# Side-chain replacements in a nanobody against a Sel1 repeat protein

A leucine on one helix of the target, a Sel1 repeat superfamily protein from Neisseriaceae, lay against both the framework and CDR3 of the starting nanobody. All structures and binding outcomes described here were computed, and none was measured.

Target sequence: MRLCGRLKKGNRMKTRLSAAALILALCLPPAQADVVFADPPHWKQLHEGETAYLNRDYRRALQILLPLADNGDYTVRSIVQPKLAQIYVLGPEGVKNPAEAARWLHKAAEGGDIGSQYYLGLLYLRGRDRDFDIKPDAAQAAKWFAKAAEQGHADAALTLASIYEEGADGLPQDMAAAARWYRKAAELGKPNAAAVLAQMYAQGVGVKRDLREAEKWRRRAEQDGER

Starting nanobody: QVQLQESGGGLVQPGGSLRLSCAASGFTFSSSWMSWVRQAPGEGREWVSRINPDGSEKYYADSVKGRFTIARDNVKNTLYLLMDSLKSDDTAVYYCARERHFLLSLEDGYYWGQGTQVTVSS

Predicted complex (target, then binder):
């Protein structure tokens, strides 16, 4: 709802109202008139830490950002935690710390950061990134890929589907799970996933055989591949 | 491939106004946090402003608060920076930046545009 209609162009009578009276008369309840545009807690520190990070002053960035990583509100924590993981990977010898990088990556992923979830899945799947202190674990990889996929990460869904299709140490082959995750990837626009799902329905692999579903997903793969 | 193309820079007088635009492609713009970052001649980069995916949360550096407004159009996949009351201290190259998800690049954790020059001089 806009400003008071009495401020329209043309022959309308011009009325000057105080800011509070205008808000009450027009569009805003009194509580909105009292809203102060304030930054979230710790915003000044976040800005300073981000500026240090942008200039690769990683020691200063750590000094400023570490206190915010647990004590800020959700917005501040969600910005800071992935940056801490990255500082501990990219920093010079006195800053670099694979164990801290892994710890903050886990916290960022637990906090819902999609990129951290996907990357953590990749680390658990590959297992030998010396910049992170993470041992291979296909079941953990699957868990983190699933979390990213549920938030709309299409590559996570596709990767998870292929892991279930192939099977891995600690994560047995599961064609029903593969079909579910190929469906998720296809719904997120991956034409190769839609093509695989169509074949799975045509053959009754991982799903009950259903030629109508097979044709539906085959058409979807063609449409998405043409884009 | 993420692509960010800034435009709208130029030469203005102190007290003037500019609108910067950033056309985005190669990623889901409407689910990404977006930022403006600037770099003055001979200086480091300075974070300017940040906006969340749906545009409901906007944040500004103290140096520009009250003068600059960040906005986004998720239909056109375009990020904006509306700059009013420009000062000589605002002279810089302005970059549109997408915060990337964690990792892999050796860059500073952002995908960057090419930048657009803003020059404020009398």
């Amino acid at each position: 709802m806009r400003l008071c209609g009495r401020l329209k162009k043309g022959n309308r009578m011009k009325t000057r109202l105080s800011a509070a009276a205008l808000i009450l008369a027009l569009c805003l309840p009194p509580a909105q008139a009292d809203v102060v545009f304030a930054d979230p807690p710790h915003w000044k520190q976040l800005h300073e830490g981000e500026t240090a990070y942008l200039n690769r002053d990683y020691r200063r960035a750590l000094q400023i950002l570490l206190p915010l990583a647990d004590n800020g509100d959700y917005t501040v924590r969600s910005i800071v935690q992935p940056k801490l993981a990255q500082i501990y990977v990219l920093g010079p010898e006195g800053v670099k710390n694979p164990a801290e990088a892994a710890r903050w990556l886990h916290k960022a992923a637990e906090g819902g950061d999609i990129g951290s979830q996907y990357y953590l899945g990749l680390l658990y799947l590959r297992g030998r990134d010396r910049d992170f202190d993470i041992k291979p674990d296909a079941a953990q990889a699957a868990k983190w890929f699933a979390k990213a996929a549920e938030q709309g990460h299409a590559d996570a869904a596709l990767t998870l589907a292929s892991i279930y299709e192939e099977g891995a140490d600690g994560l047995p082959q599961d064609m029903a799970a593969a079909a579910r995750w190929y469906r998720k990837a296809a719904e997120l626009g991956k034409p190769n996933a839609a093509a695989v799902l169509a074949q799975m329905y045509a053959q009754g692999v991982g799903v009950k055989r259903d030629l109508r579903e097979a044709e539906k997903w085959r058409r979807r793969a063609e449409q998405d591949g043409e884009r | 491939q993420v692509q960010l193309q800034e435009s709208g820079g130029g030469l203005v007088q102190p007290g003037g106004s500019l609108r910067l635009s950033c056309a985005a492609s190669g990623f889901t713009f409407s689910s990404s946090w977006m930022s403006w970052v600037r770099q003055a001649p001979g200086e480091g980069r300075e974070w300017v402003s940040r906006i969340n995916p749906d545009g409901s949360e906007k944040y500004y550096a103290d140096s520009v608060k009250g003068r600059f407004t960040i906005a986004r159009d998720n239909v056109k996949n375009t990020l904006y920076l509306l700059m009013d009351s420009l000062k000589s201290d605002d002279t810089a190259v302005y970059y549109c930046a997408r915060e990337r998800h964690f990792l892999l690049s050796l860059e500073d954790g952002y995908y960057w545009g090419q930048g657009t020059q803003v020059t404020v001089s009398s």

Residues are numbered sequentially along each chain, not by an antibody scheme. The leucine, target Leu54, met binder Val37, Tyr110 and Trp112, while binder Phe102 reached a second patch around target Gln86 and Tyr119. Each design was made from, and compared with, the best so far, called the working design.

## Arg50Ala

Binder Arg50, in CDR2, formed a salt bridge with target Glu50 and lay against Ile79, near the like-charged Lys83. Alanine gave a poorer predicted binder, with no reliable pose. Losing the ion pair and packing probably outweighed any relief from repulsion.

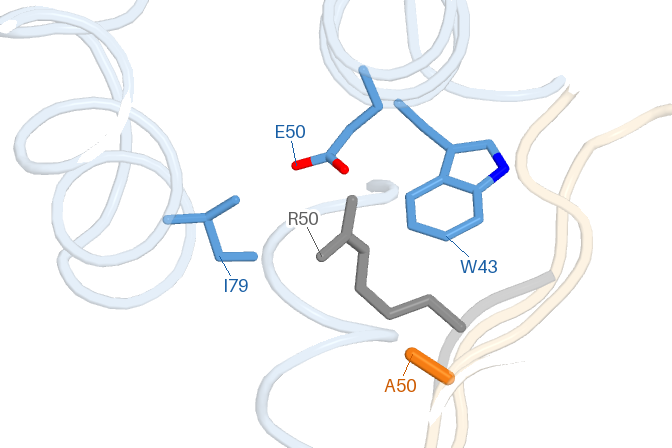
Arg50Ala is shown with the old side chain gray, the new one orange, and target Trp43, Glu50 and Ile79 blue. Throughout, dashed lines are the polar contacts of just the one model drawn; the text follows the consensus of the predictions, so the two can differ.

## Tyr110Asn

Asparagine replaced the CDR3 tyrosine that rested on target Leu54. The calculation disfavored the design and could not place it with confidence. A small amide presumably covered the leucine less well than a ring.

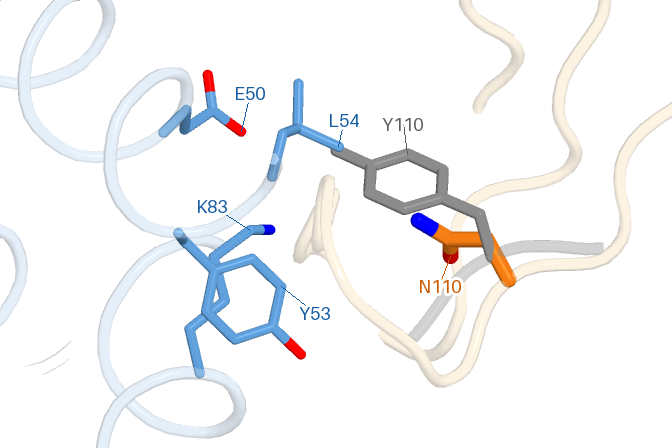
Tyr110Asn is overlaid on the earlier pose beside target Glu50, Tyr53, Leu54 and Lys83.

## Glu57Ile and Asp108Thr

Binder Glu57, in CDR2, grazed target Thr75, and Asp108, in CDR3, made a backbone hydrogen bond to target Tyr53. Replacing both left predicted binding about the same, and neither replacement was kept. In a shifted pose, Ile57 had no steady partner and Thr108 only brushed Tyr53. A new hydrogen bond from binder His101 to target Asp113 may have offset the losses.

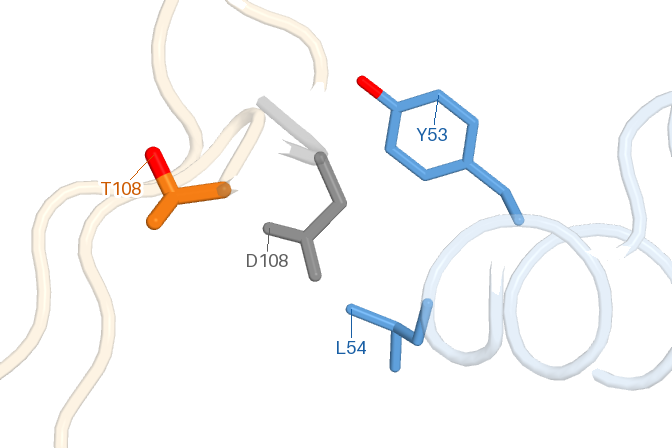
Asp108Thr appears with target Tyr53 and Leu54.

## Tyr110Asp

The binder's ring on target Leu54 was next exchanged for aspartate. This made a poorer predicted binder whose placement was uncertain. As with asparagine, a short polar group seemed ill suited to a hydrophobic neighbor.

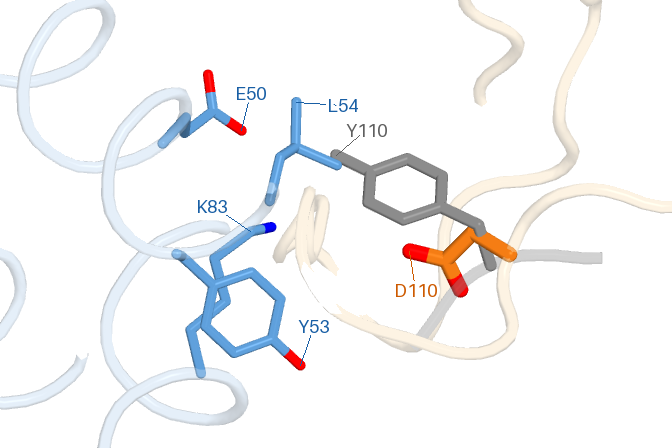
Tyr110Asp is superimposed on the earlier pose near target Glu50, Tyr53, Leu54 and Lys83.

## Leu103Asp

Leu103 in CDR3, which only skimmed target Gln86, became aspartate. The calculation strongly favored this replacement, and it entered the working design. Asp103 made a backbone hydrogen bond to Gln86, while binder Phe102 gained packing against target Gly115, and binder Leu104 against target Arg130. Since the bond involved backbone, the benefit may have come from a better seated loop more than from the charge itself.

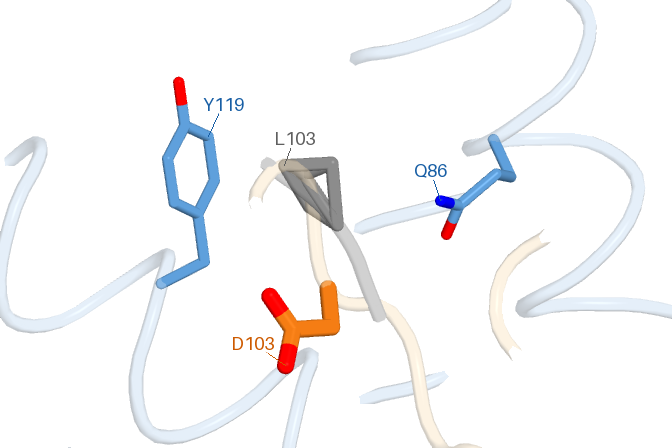
Leu103Asp is drawn with target Gln86 and Tyr119.

## Ser30Gly and Glu57Gln

Ser30, in CDR1, had no lasting target contact, while binder Glu57 now lay against target Phe37. The calculation was essentially indifferent to their replacement, so the working design stood. Gly30 found no partner and Gln57 merely grazed target Thr75, suggesting that both positions were peripheral.

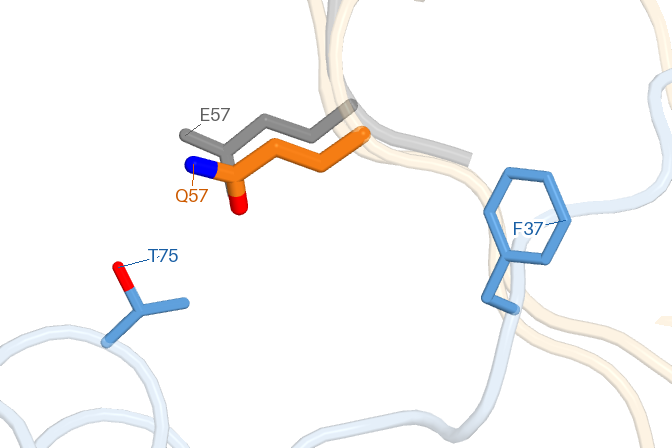
Glu57Gln is shown beside target Phe37 and Thr75.

## Lys58Thr

Threonine replaced Lys58, a CDR2 residue in marginal contact with target Asp34. The result was a better predicted binder and became the working design. Thr58 made no steady contact, but the pose moved: binder His101 and Phe102 both reached target Pro82, giving up, respectively, packing against Ile114 and a backbone hydrogen bond to Asp113. The effect was apparently indirect, as the contacts at position 58 did not explain it.

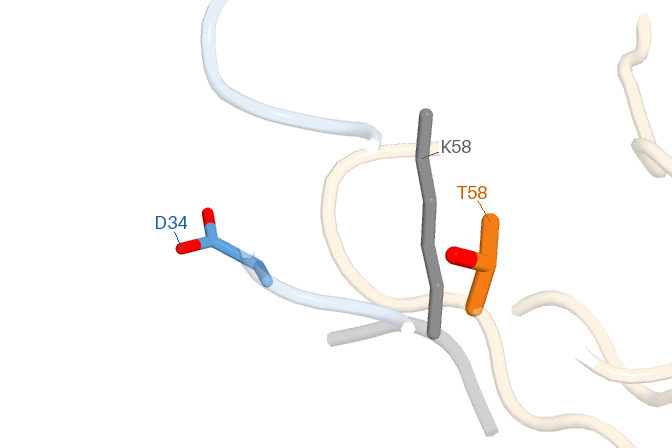
Lys58Thr appears with target Asp34.

## Phe102Leu

Binder Phe102 sat in a pocket lined by target Pro82, Ala85, Gln86, Leu105, Gly115, Ser116 and Tyr119. Leucine in its place was disfavored by the calculation. It retained most of these neighbors and made a backbone hydrogen bond to target Asp113, but lost Pro82 and Leu105 as the pose shifted. The smaller side chain probably filled the pocket less completely.

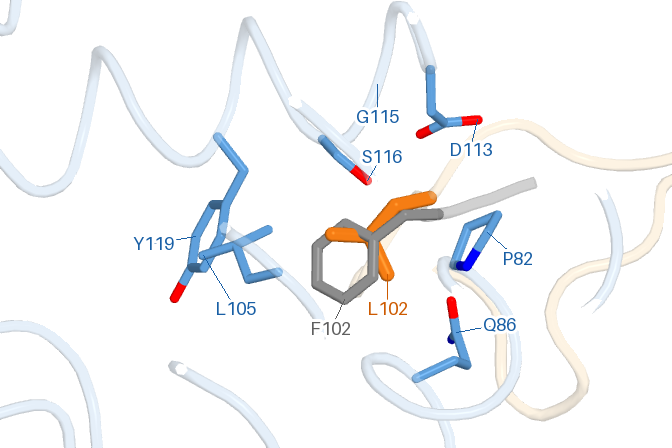
Phe102Leu is shown among target Pro82, Gln86, Leu105, Asp113 and Tyr119.

## Gly109Tyr

Gly109 in CDR3, lightly touching target Tyr53 and Gln86, became tyrosine. The design was a poorer predicted binder. Tyr109 lay against target Tyr53 and Lys83 and made a backbone hydrogen bond to Tyr53, but binder Asp108 lost its own bond there, and His101 and Phe102 left target Pro82. The added bulk seems to have won local contacts by displacing the rest of the loop.

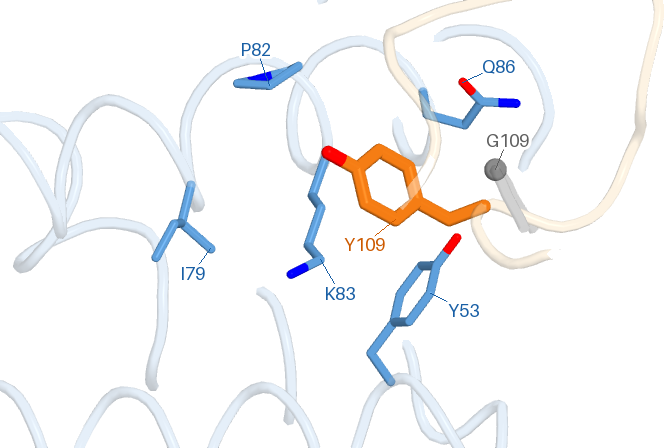
Gly109Tyr is drawn with target Tyr53, Ile79, Pro82, Lys83 and Gln86.

## Phe102Arg and Asp103Asn

Arginine replaced the binder's pocket phenylalanine, and asparagine replaced the aspartate bonded to target Gln86. The calculation strongly disfavored the pair, and no dependable pose emerged. Placing a charge in a largely nonpolar pocket was a plausible cause, although the two effects could not be separated.

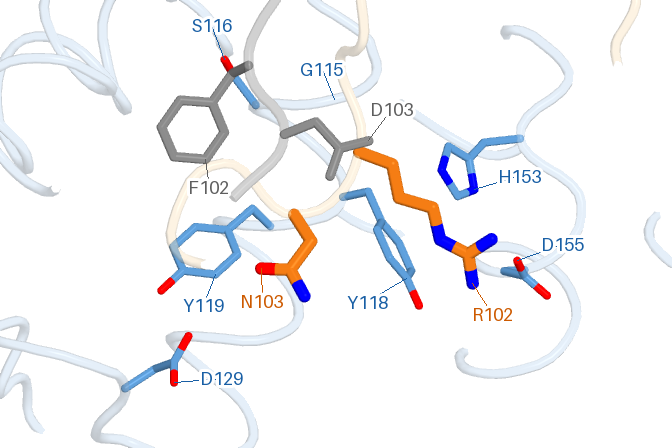
Phe102Arg and Asp103Asn are overlaid on the earlier pose with target Gly115, Ser116, Tyr118 and Tyr119.

## Gly109Ser and Tyr110Trp

Binder Gly109 brushed target Tyr53 and Gln86, while binder Tyr110 by now hydrogen-bonded to Glu50 and Lys83 as well as covering Leu54. Serine and tryptophan together gave a poorer predicted binder. Ser109 kept the light contacts and Trp110 still covered Leu54, but the hydrogen bonds vanished and the loop slipped off target Pro82. Loss of the tyrosine hydroxyl may have mattered, as may the added side chain at 109.

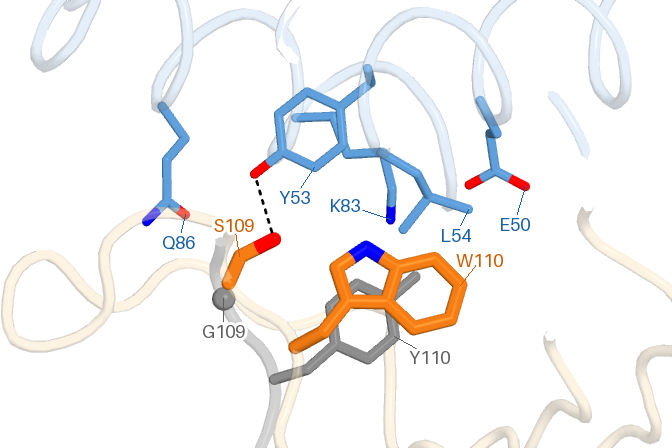
Gly109Ser and Tyr110Trp appear with target Glu50, Tyr53, Leu54, Lys83 and Gln86.

## Leu104Val

Binder Leu104, which spanned target Val89, Leu90, Tyr119 and Arg130, was shortened to valine. Predicted binding hardly changed, and leucine was retained. Val104 kept only Tyr119 in a shifted pose, suggesting that the other contacts contributed little.

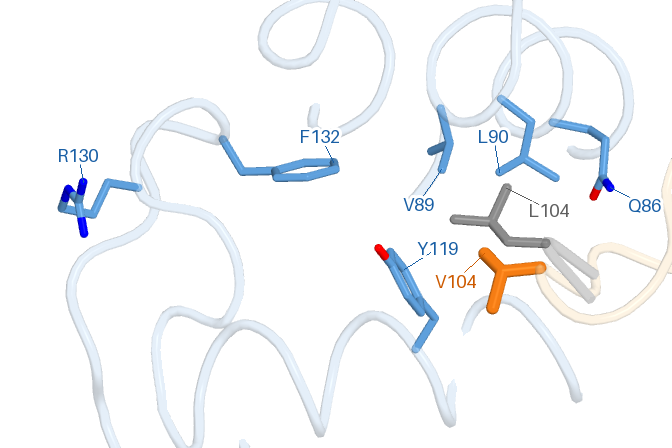
Leu104Val is shown with target Val89, Leu90, Tyr119 and Arg130.

## Phe102Met and Gly109Asp

Methionine replaced the binder's ring in the pocket, and aspartate replaced the glycine beside target Tyr53 and Gln86. This was a far poorer predicted binder. Met102 kept the pocket contacts except Pro82, and Asp109 hydrogen-bonded to Tyr53 and pressed against Gln86. Binder Asp103 and Leu106, however, lost their backbone hydrogen bonds to Gln86. That disruption may explain the decline, but it could not be assigned to either replacement alone.

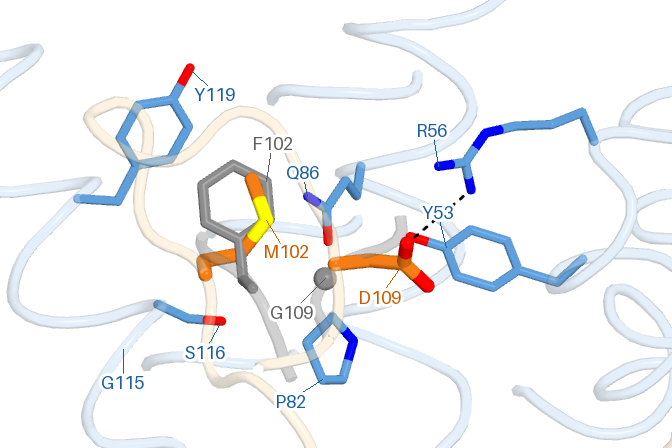
Phe102Met and Gly109Asp are drawn with target Tyr53, Arg56, Pro82, Gln86 and Tyr119.

## His101Gly and Leu104Ile

Binder His101 touched target Pro82 and hydrogen-bonded to Asp113, while binder Leu104 lay across target Val89, Leu90, Tyr119 and Arg130. Their joint replacement was favored by the calculation and carried forward. Gly101 made only glancing contacts, Ile104 kept all but Val89, and binder Phe102 regained its backbone hydrogen bond to Asp113 without leaving Pro82. Glycine may have let the loop settle, though neither replacement was tested alone.

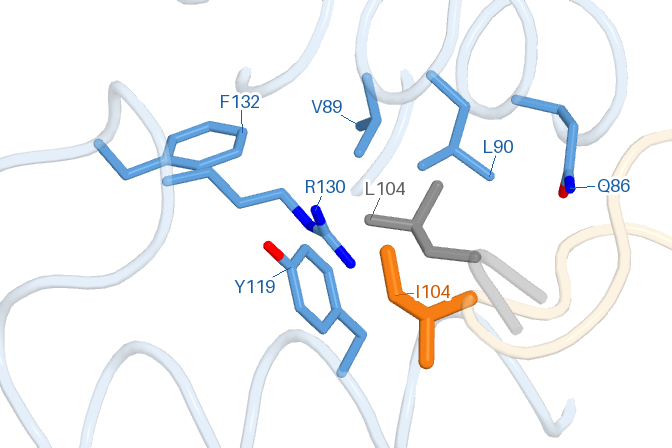
Leu104Ile appears with target Val89, Leu90, Tyr119 and Arg130.

## Thr58Ala

Binder Thr58, which had no steady target partner, became alanine. The calculation rated the two designs about equally, and threonine stayed. Ala58 grazed target Val35, and a shift in pose let binder Arg50 hydrogen-bond to target His47, without evident benefit.

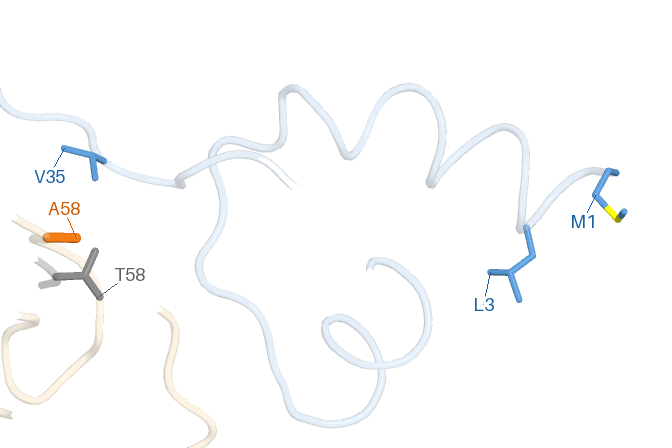
Thr58Ala is shown near target Met1, Leu3 and Val35.

## Lys58Thr, His101Gly, Leu103Asp and Leu104Ile

The best design overall combined these four replacements. It was a far better predicted binder than the starting nanobody, although confidence in its modelled interface was only moderate.

Final nanobody: QVQLQESGGGLVQPGGSLRLSCAASGFTFSSSWMSWVRQAPGEGREWVSRINPDGSETYYADSVKGRFTIARDNVKNTLYLLMDSLKSDDTAVYYCARERGFDISLEDGYYWGQGTQVTVSS

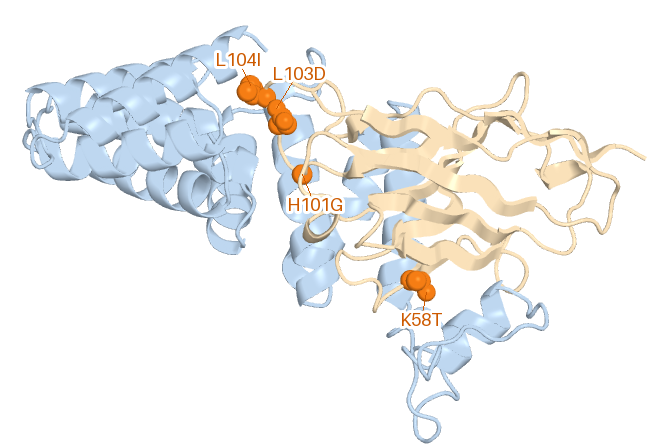
The final complex is shown with the target pale blue, the binder pale orange, and the side chains changed from the start as orange spheres.

## What the target asked of a binder

The predictions favored two aromatic anchors in CDR3: phenylalanine at 102, filling the pocket between target Pro82 and Tyr119, and tyrosine at 110, covering target Leu54 while bonding to Glu50 and Lys83. They also favored arginine at binder position 50, opposite target Glu50. Framework packing around Leu54 persisted but was never varied, as did the salt bridges from binder Asp62 and Lys65 to target Lys44 and Asp39.

Around the anchors, the preferred loop had aspartate at 103, backbone hydrogen bonds to target Gln86, glycine at 109, and glycine at 101 together with isoleucine at 104. Position 104 also tolerated valine, and a small uncharged residue suited 58 better than lysine. The calculations argued against shrinking or charging either anchor and against adding bulk at 109, even when that bulk made new contacts.